Mutating a minibinder against a Bacteroidota general stress protein

The surface that this 84-residue minibinder covered on its target, a general stress protein from Bacteroidota, was a patchwork of helix and loops, with exposed isoleucine and leucine side chains set among polar and basic ones. All structures and effects on binding described here were predicted by computation, and none was measured.

Target sequence: MNSWKSVEEIEDFYTLLENSANKPQIIFKDSTTCGISAHAKYRLENGFEKIEGKADFNYLDLLTFRPISNLIAKELKVTHQSPQIIILKDKQVVYTSSHNAIDPAVIARHLS

Starting binder sequence: HVFRRMTREFNRLLRDFERRGPENLSPGELDAYLQAAYALSDGIRDYYYDNPAEFTGPPDVSPAAYRRVMRRIERMVFRILGLD

Predicted structure:
Amino acid sequence: MNSWKSVEEIEDFYTLLENSANKPQIIFKDSTTCGISAHAKYRLENGFEKIEGKADFNYLDLLTFRPISNLIAKELKVTHQSPQIIILKDKQVVYTSSHNAIDPAVIARHLS
Amino acid sequence: HVFRRMTREFNRLLRDFERRGPENLSPGELDAYLQAAYALSDGIRDYYYDNPAEFTGPPDVSPAAYRRVMRRIERMVFRILGLD
């Protein structure tokens, strides 16, 4: 997790949006008390080499930061699900996946 | 009573899943149960965190009851995915 930037303030979200013009931005929404979310996180960590260097990885604890999670869903027009991956390029959503569909190899295909 | 209704909906989903026997289900049928379980998980979690005052009363509408149903949904999901 040390390589992942935590989204803990509204400004962190707008910063990653701006950064998406220069490098793909991944948002991972995690419900920290949920085994489904923990399993998805484990898969991402185990396949991190497939996405390392190709995108910035942004972590959101959606239970602690619910207002930010709701803002992201509203601003990006992506229905909230947990866990969820959102990939951004040029401030646009280019891919989303949730639950067991979260797969590092699939994510990597959307980062080029 | 919303939480009670969602818990009953999950109980029916699980009972139907077990009655049919997971080994007798097609991949598409397994996926349908999986998606229903995910929808209940997302919906119950959202309701719980949006309505904390409703979970300070009866034992069947309490933080412990919430944790129990969420763990049961998780267990069903992991069983479908072969992670149990």
């Amino acid at each position: 997790m040390n390589s992942w930037k935590s989204v803990e303030e509204i400004e962190d979200f707008y910063t990653l949006l701006e950064n998406s013009a220069n490098k793909p931005q991944i948002i991972f929404k995690d419900s920290t008390t949920c085994g489904i979310s923990a399993h998805a996180k484990y898969r991402l960590e185990n396949g991190f080499e497939k996405i390392e260097g190709k995108a910035d990885f942004n972590y959101l604890d959606l239970l602690t930061f619910r207002p930010i999670s709701n803002l992201i869903a509203k601003e990006l027009k992506v229905t909230h699900q947990s866990p969820q991956i959102i990939i951004l390029k040029d401030k646009q959503v280019v891919y989303t996946s949730s639950h067991n569909a979260i797969d590092p190899a699939v994510i990597a295909r959307h980062l080029s | 009573h919303v939480f009670r209704r969602m818990t009953r909906e999950f109980n029916r989903l699980l009972r139907d899943f077990e009655r049919r026997g997971p080994e007798n289900l097609s991949p598409g049928e397994l996926d349908a149960y999986l998606q229903a379980a995910y929808a209940l998980s997302d919906g119950i979690r959202d309701y719980y965190y949006d309505n904390p005052a409703e979970f300070t009363g009866p034992p069947d509408v309490s933080p412990a009851a919430y944790r129990r149903v969420m763990r049961r949904i998780e267990r069903m999901v992991f069983r479908i995915l072969g992670l149990d």

On the binder's second helix, Tyr38 lay against target Ile36, His99 and Asn100, hydrogen bonding to the last, and Asp42 bonded to target His99. Farther along, binder Arg45, Tyr49 and Asp50 covered target Ser31, Leu63 and Arg66. The third helix and tail rested on target Gly35, Ile36, His39 and Asn100. This design was the first baseline, the best design so far, on which the next mutations were made.

With Y38R and F78H in place, the binder was predicted to underperform the baseline. Binder Tyr38 and Phe78 had both leaned on target Ile36, and the variant could not be placed reliably. More polar side chains probably suited that hydrophobic spot poorly, though neither mutation could be blamed individually.

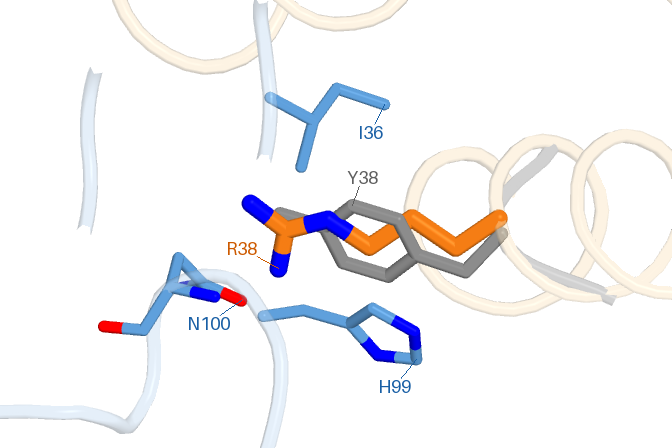
Y38R, overlaid on the earlier design's pose, with the old side chain gray, the new one orange, and target Ile36, His99 and Asn100 blue. The close-ups each come from a single predicted structure, whose polar contacts are dashed; the text goes by what most predictions agree on, which may be fewer bonds.

What D42E and E74D did to predicted binding was weaken it. Binder Asp42 had hydrogen bonded to target His99, and binder Glu74 to the backbone of target Gly35. Both mutations kept the charge but altered the reach, which such bonds may not tolerate; no dependable pose emerged to check this.

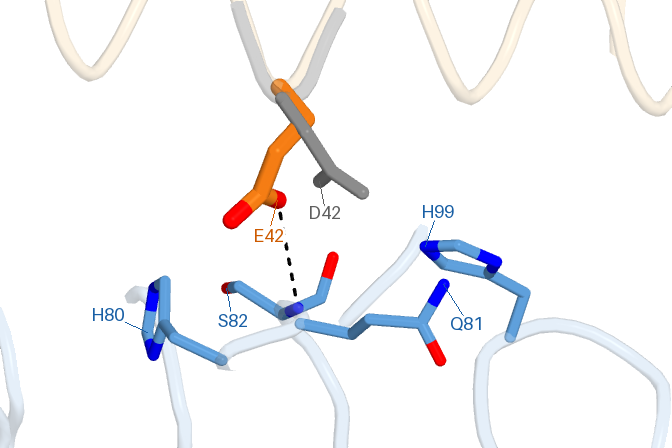
D42E beside target His80, Gln81, Ser82 and His99.

With D42E installed alone, the design was again expected to be an inferior binder. Its placement was uncertain too. An extra methylene was thus enough to do harm, suggesting that the space beside target His99 fitted the shorter acid.

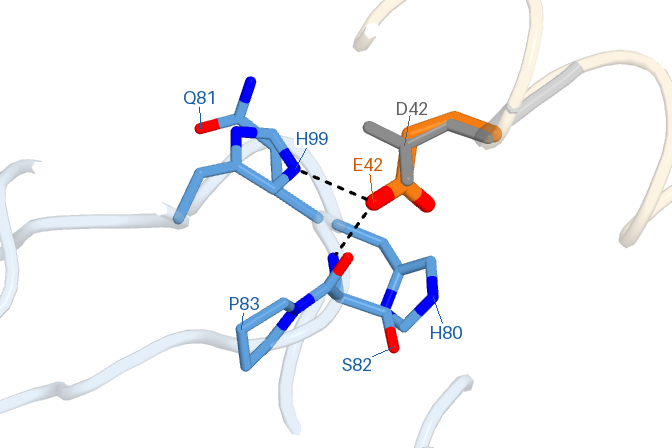
D42E with target His80, Gln81, Ser82, Pro83 and His99.

Against the baseline, D46K with L83F was computed to be weaker. Binder Asp46 had grazed target Arg66 and His80, while Leu83, in the binder's tail, had rested on target His39. A lysine near that arginine could be repelled, but with paired mutations and no trustworthy pose, this remained a guess.

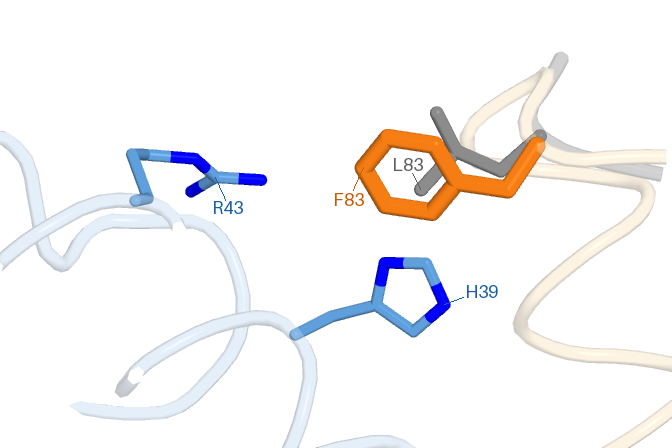
L83F near target His39 and Arg43.

With Y49V and E74Q in place, the modelled binder appeared to match the baseline, which was retained. The valine still touched target Leu63 and Arg66, and the glutamine kept the hydrogen bond to the backbone of target Gly35. That bond apparently needed no charge.

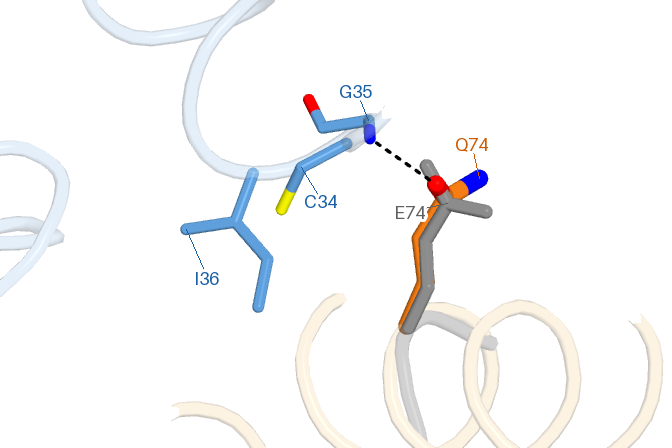
E74Q beside target Cys34, Gly35 and Ile36.

The effect of S41H and V61Q on predicted binding was to strengthen it, and both entered the baseline. Ser41, on the binder's second helix, had only brushed target Ile36, whereas the histidine packed against both Cys34 and Ile36. Binder position 61, in a loop, made no lasting contact either way. A ring filling spare room was the likelier explanation, although the mutations were never separated.

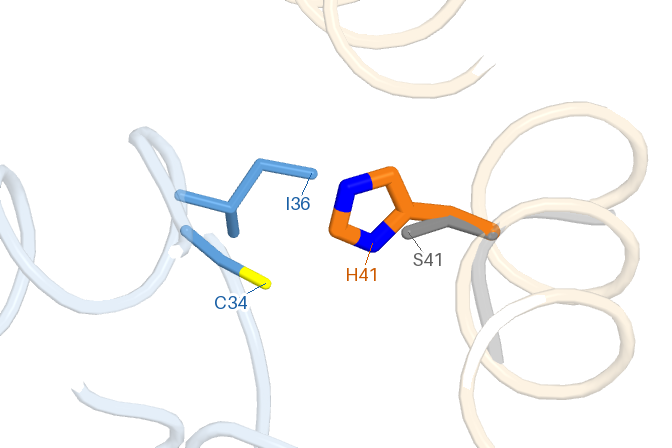
S41H with target Cys34 and Ile36.

With P59E installed, the design was predicted to be an equivalent binder, and the mutation was dropped. Neither proline nor glutamate in this binder loop engaged the target steadily.

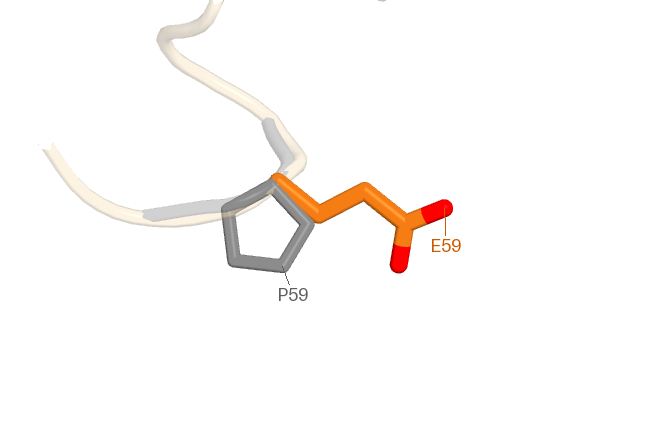
P59E, with no target residue near enough to draw.

Compared with the baseline, E23G with P27R came out stronger in the prediction, and both were carried forward. Binder position 23 lay in a loop and position 27 early in the second helix, neither in steady touch with the target before or after. The contacts did not explain the gain.

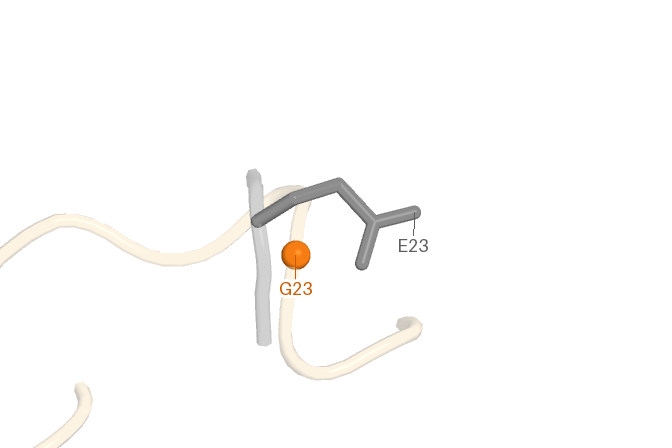
E23G, with no target residue within drawing range.

With Y38R and D46E in place, the binder was predicted to fall far below the baseline. No reliable pose remained. The mutations removed the binder's ring from target Ile36, His99 and Asn100 and lengthened binder Asp46, which by now formed a salt bridge with target Arg66. A flexible, charged arginine was plausibly a poor substitute for flat aromatic packing.

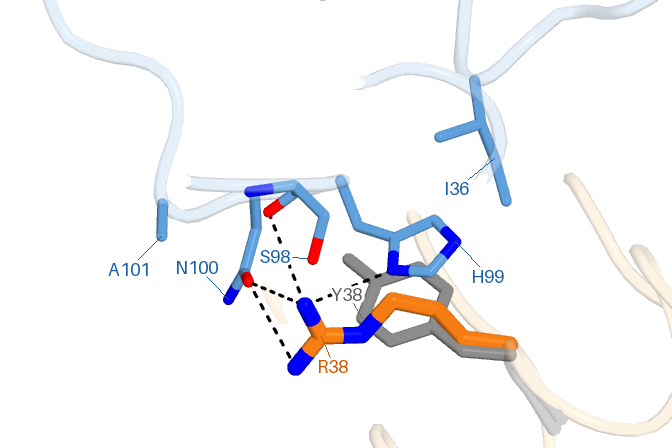
Y38R among target Ile36, Ser98, His99, Asn100 and Ala101.

What M70W did to computed binding was weaken it. Met70, on the binder's third helix, had scarcely reached target Cys34, and the tryptophan lay against both Thr33 and Cys34. Some other contacts formed too, but binder His41 lost target Cys34 and binder Phe78 lost target His39. The bulky indole seemed to displace better packing than it supplied.

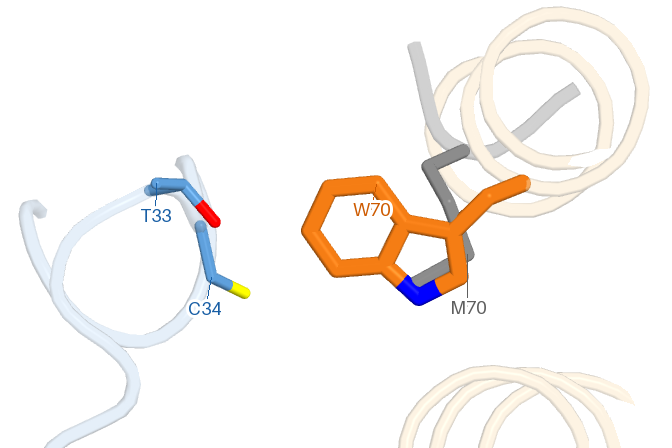
M70W beside target Thr33 and Cys34.

With R45E installed, the design was predicted to be a far superior binder, and it became the baseline. Binder Arg45 had leaned on target Leu63; the glutamate kept that contact and added hydrogen bonds to target Ser31 and Ser82. Binder His41 and Asp42 also settled against target Ser82, and Asp42 against target Gln81, although binder Tyr38 lost its bond to the backbone of target Asn100. A carboxylate readily accepts bonds from serine hydroxyls, and probably suited the neighbourhood of target Arg66 better than a positive charge had.

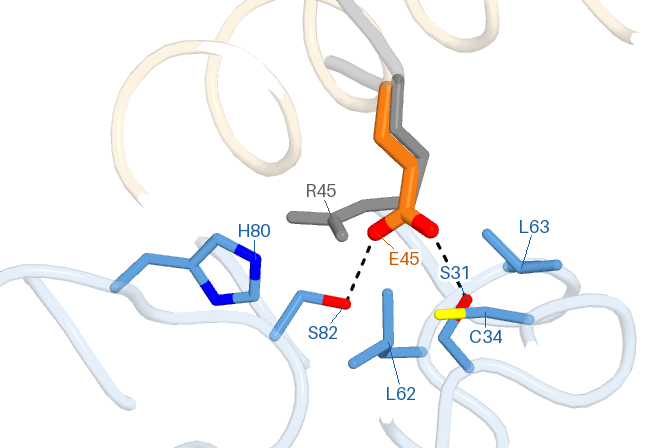
R45E among target Ser31, Cys34, Leu62, Leu63, His80 and Ser82.

Against this baseline, Y38S with Y49N was computed to be far weaker. Binder Ser38 touched only target His99, giving up Ile36 and Asn100, while binder Asn49 kept target Arg66 but lost Leu63. The hydrogen bond from binder Asp46 to target His80 also went. Small polar residues presumably left both hydrophobic spots poorly covered.

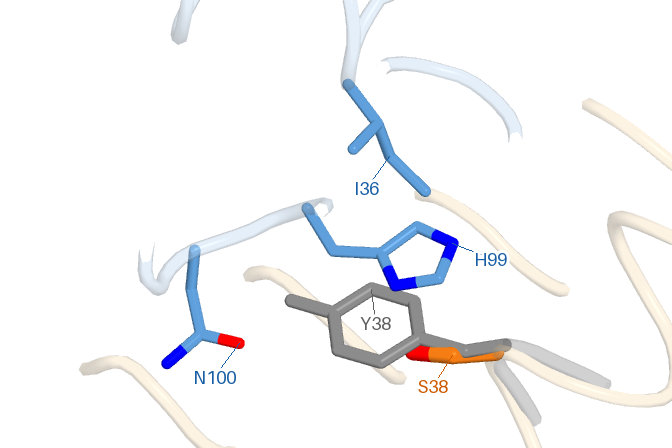
Y38S with target Ile36, His99 and Asn100.

With Y38M and D46E in place, the modelled binder appeared to underperform the baseline by a wide margin. The methionine still met target His99 and Asn100, but missed Ile36 and made no hydrogen bond to Asn100. Binder Glu46 preserved the salt bridge to target Arg66 while losing the bond to His80. Keeping only the general character of each side chain was apparently insufficient.

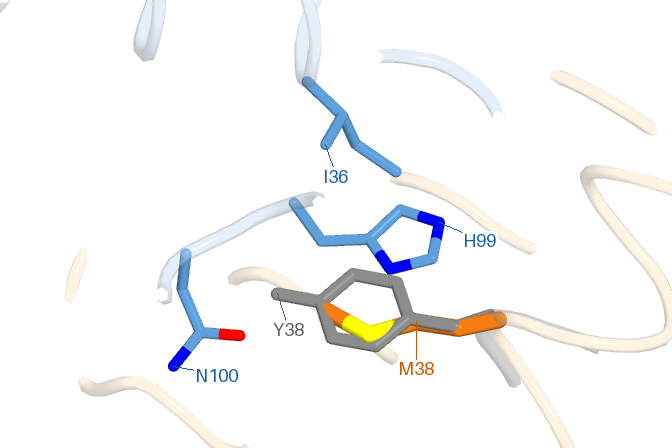
Y38M beside target Ile36, His99 and Asn100.

H1D and M70Q left predicted binding about as it was, and were not kept. Neither the binder's first residue nor its position 70 held a steady target contact in the baseline or the variant.

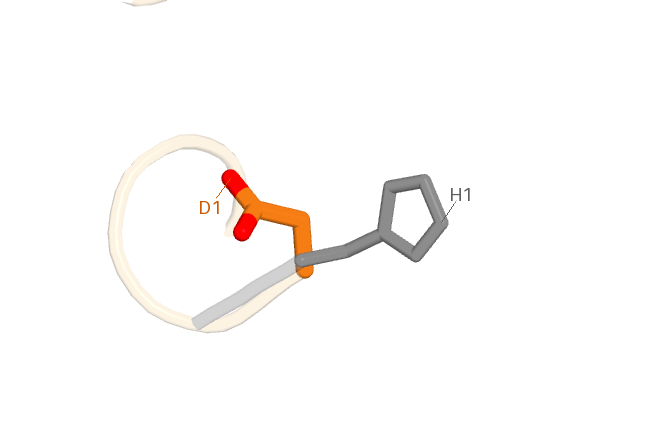
H1D, with no target residue close enough to show.

With Y38W and Y49N installed, the design was expected to be a far inferior binder. The tryptophan retained target Ile36 and His99 and a hydrogen bond to Asn100, but no longer packed against Asn100, and binder His41 came off target Ile36. Binder Asn49 again lost target Leu63. The larger ring may have crowded its neighbour, but Y49N could also have caused much of the drop.

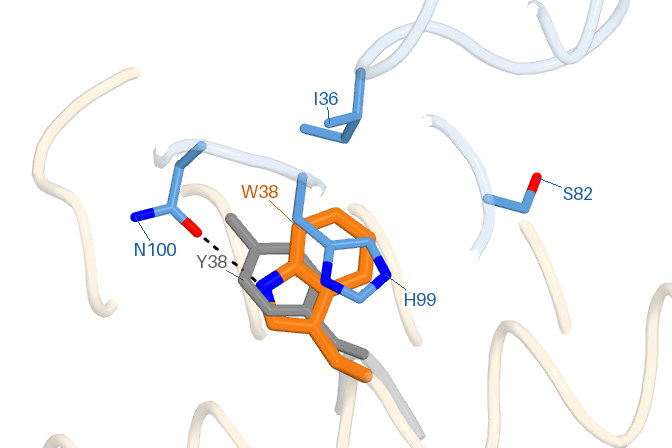
Y38W among target Ile36, Ser82, His99 and Asn100.

Set against the baseline, D50N with V77A was predicted to be weaker. Binder position 50 traded its salt bridge with target Arg66 for a hydrogen bond to target Asn70, and binder Ala77 hardly reached target Ile36, where the valine had packed. Binder Asp46 also lost target His80. New contacts, including a salt bridge from binder Glu45 to target Arg66, seemingly failed to compensate.

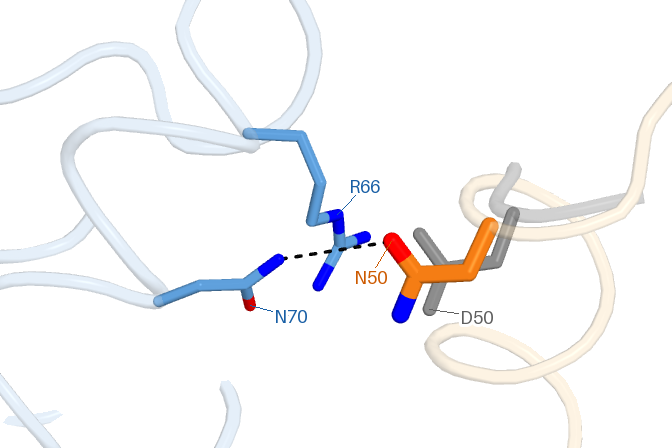
D50N with target Arg66 and Asn70.

With Y38S and D42S in place, the binder was computed to trail far behind the baseline. Binder Ser38 touched target His99 and bonded to it through the backbone, but abandoned Ile36 and Asn100. Binder Ser42 kept the aspartate's hydrogen bonds to target Ser82 and His99 without its packing against Gln81 and Ser82, and binder His41 also slipped from target Ser82. Hydrogen bonds, it seemed, could not replace close packing.

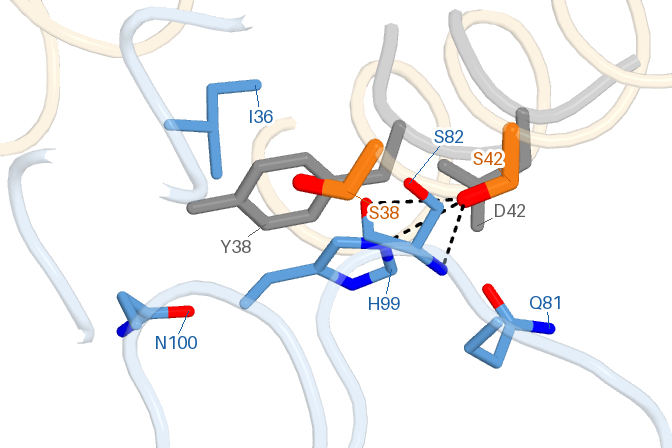
D42S and Y38S with target Ile36, Gln81, Ser82, His99 and Asn100.

The best design overall carried E23G, P27R, S41H, R45E and V61Q. Its interface was modelled with confidence, and it was predicted to bind far better than the starting design.

Final binder sequence: HVFRRMTREFNRLLRDFERRGPGNLSRGELDAYLQAAYALHDGIEDYYYDNPAEFTGPPDQSPAAYRRVMRRIERMVFRILGLD

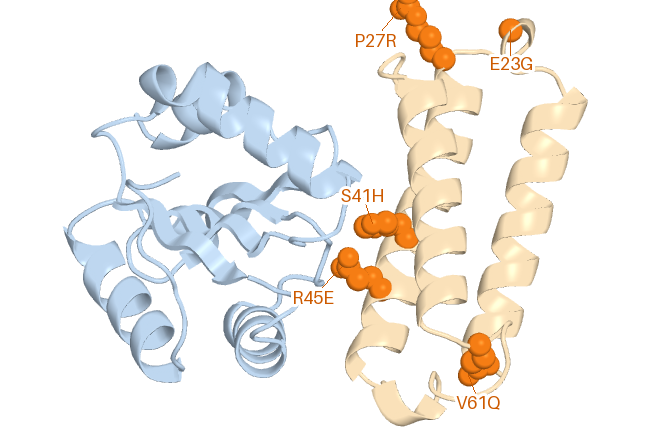
The whole final complex, with the target pale blue, the binder pale orange and the side chains that differ from the start as orange spheres.

The predictions favoured a second helix with an acidic face: binder Asp42 at target Ser82 and His99, Glu45 at target Ser31 and Ser82, and Asp46 and Asp50 at target Arg66. Single mutations supported glutamate over arginine at binder position 45 and aspartate over glutamate at 42. Paired mutations pointed, less directly, to tyrosine at 38 spanning target Ile36, His99 and Asn100, histidine at 41 against target Cys34, and enough hydrophobic surface at 49 to reach target Leu63.

On the binder's third helix, the favoured arrangement had glutamate or glutamine at 74 bonding to the backbone of target Gly35, with hydrophobic Val77 and Phe78 over target Ile36. The predictions argued against positive charge on the acidic face, tryptophan at binder position 70, and small side chains that left target Ile36 or Leu63 uncovered.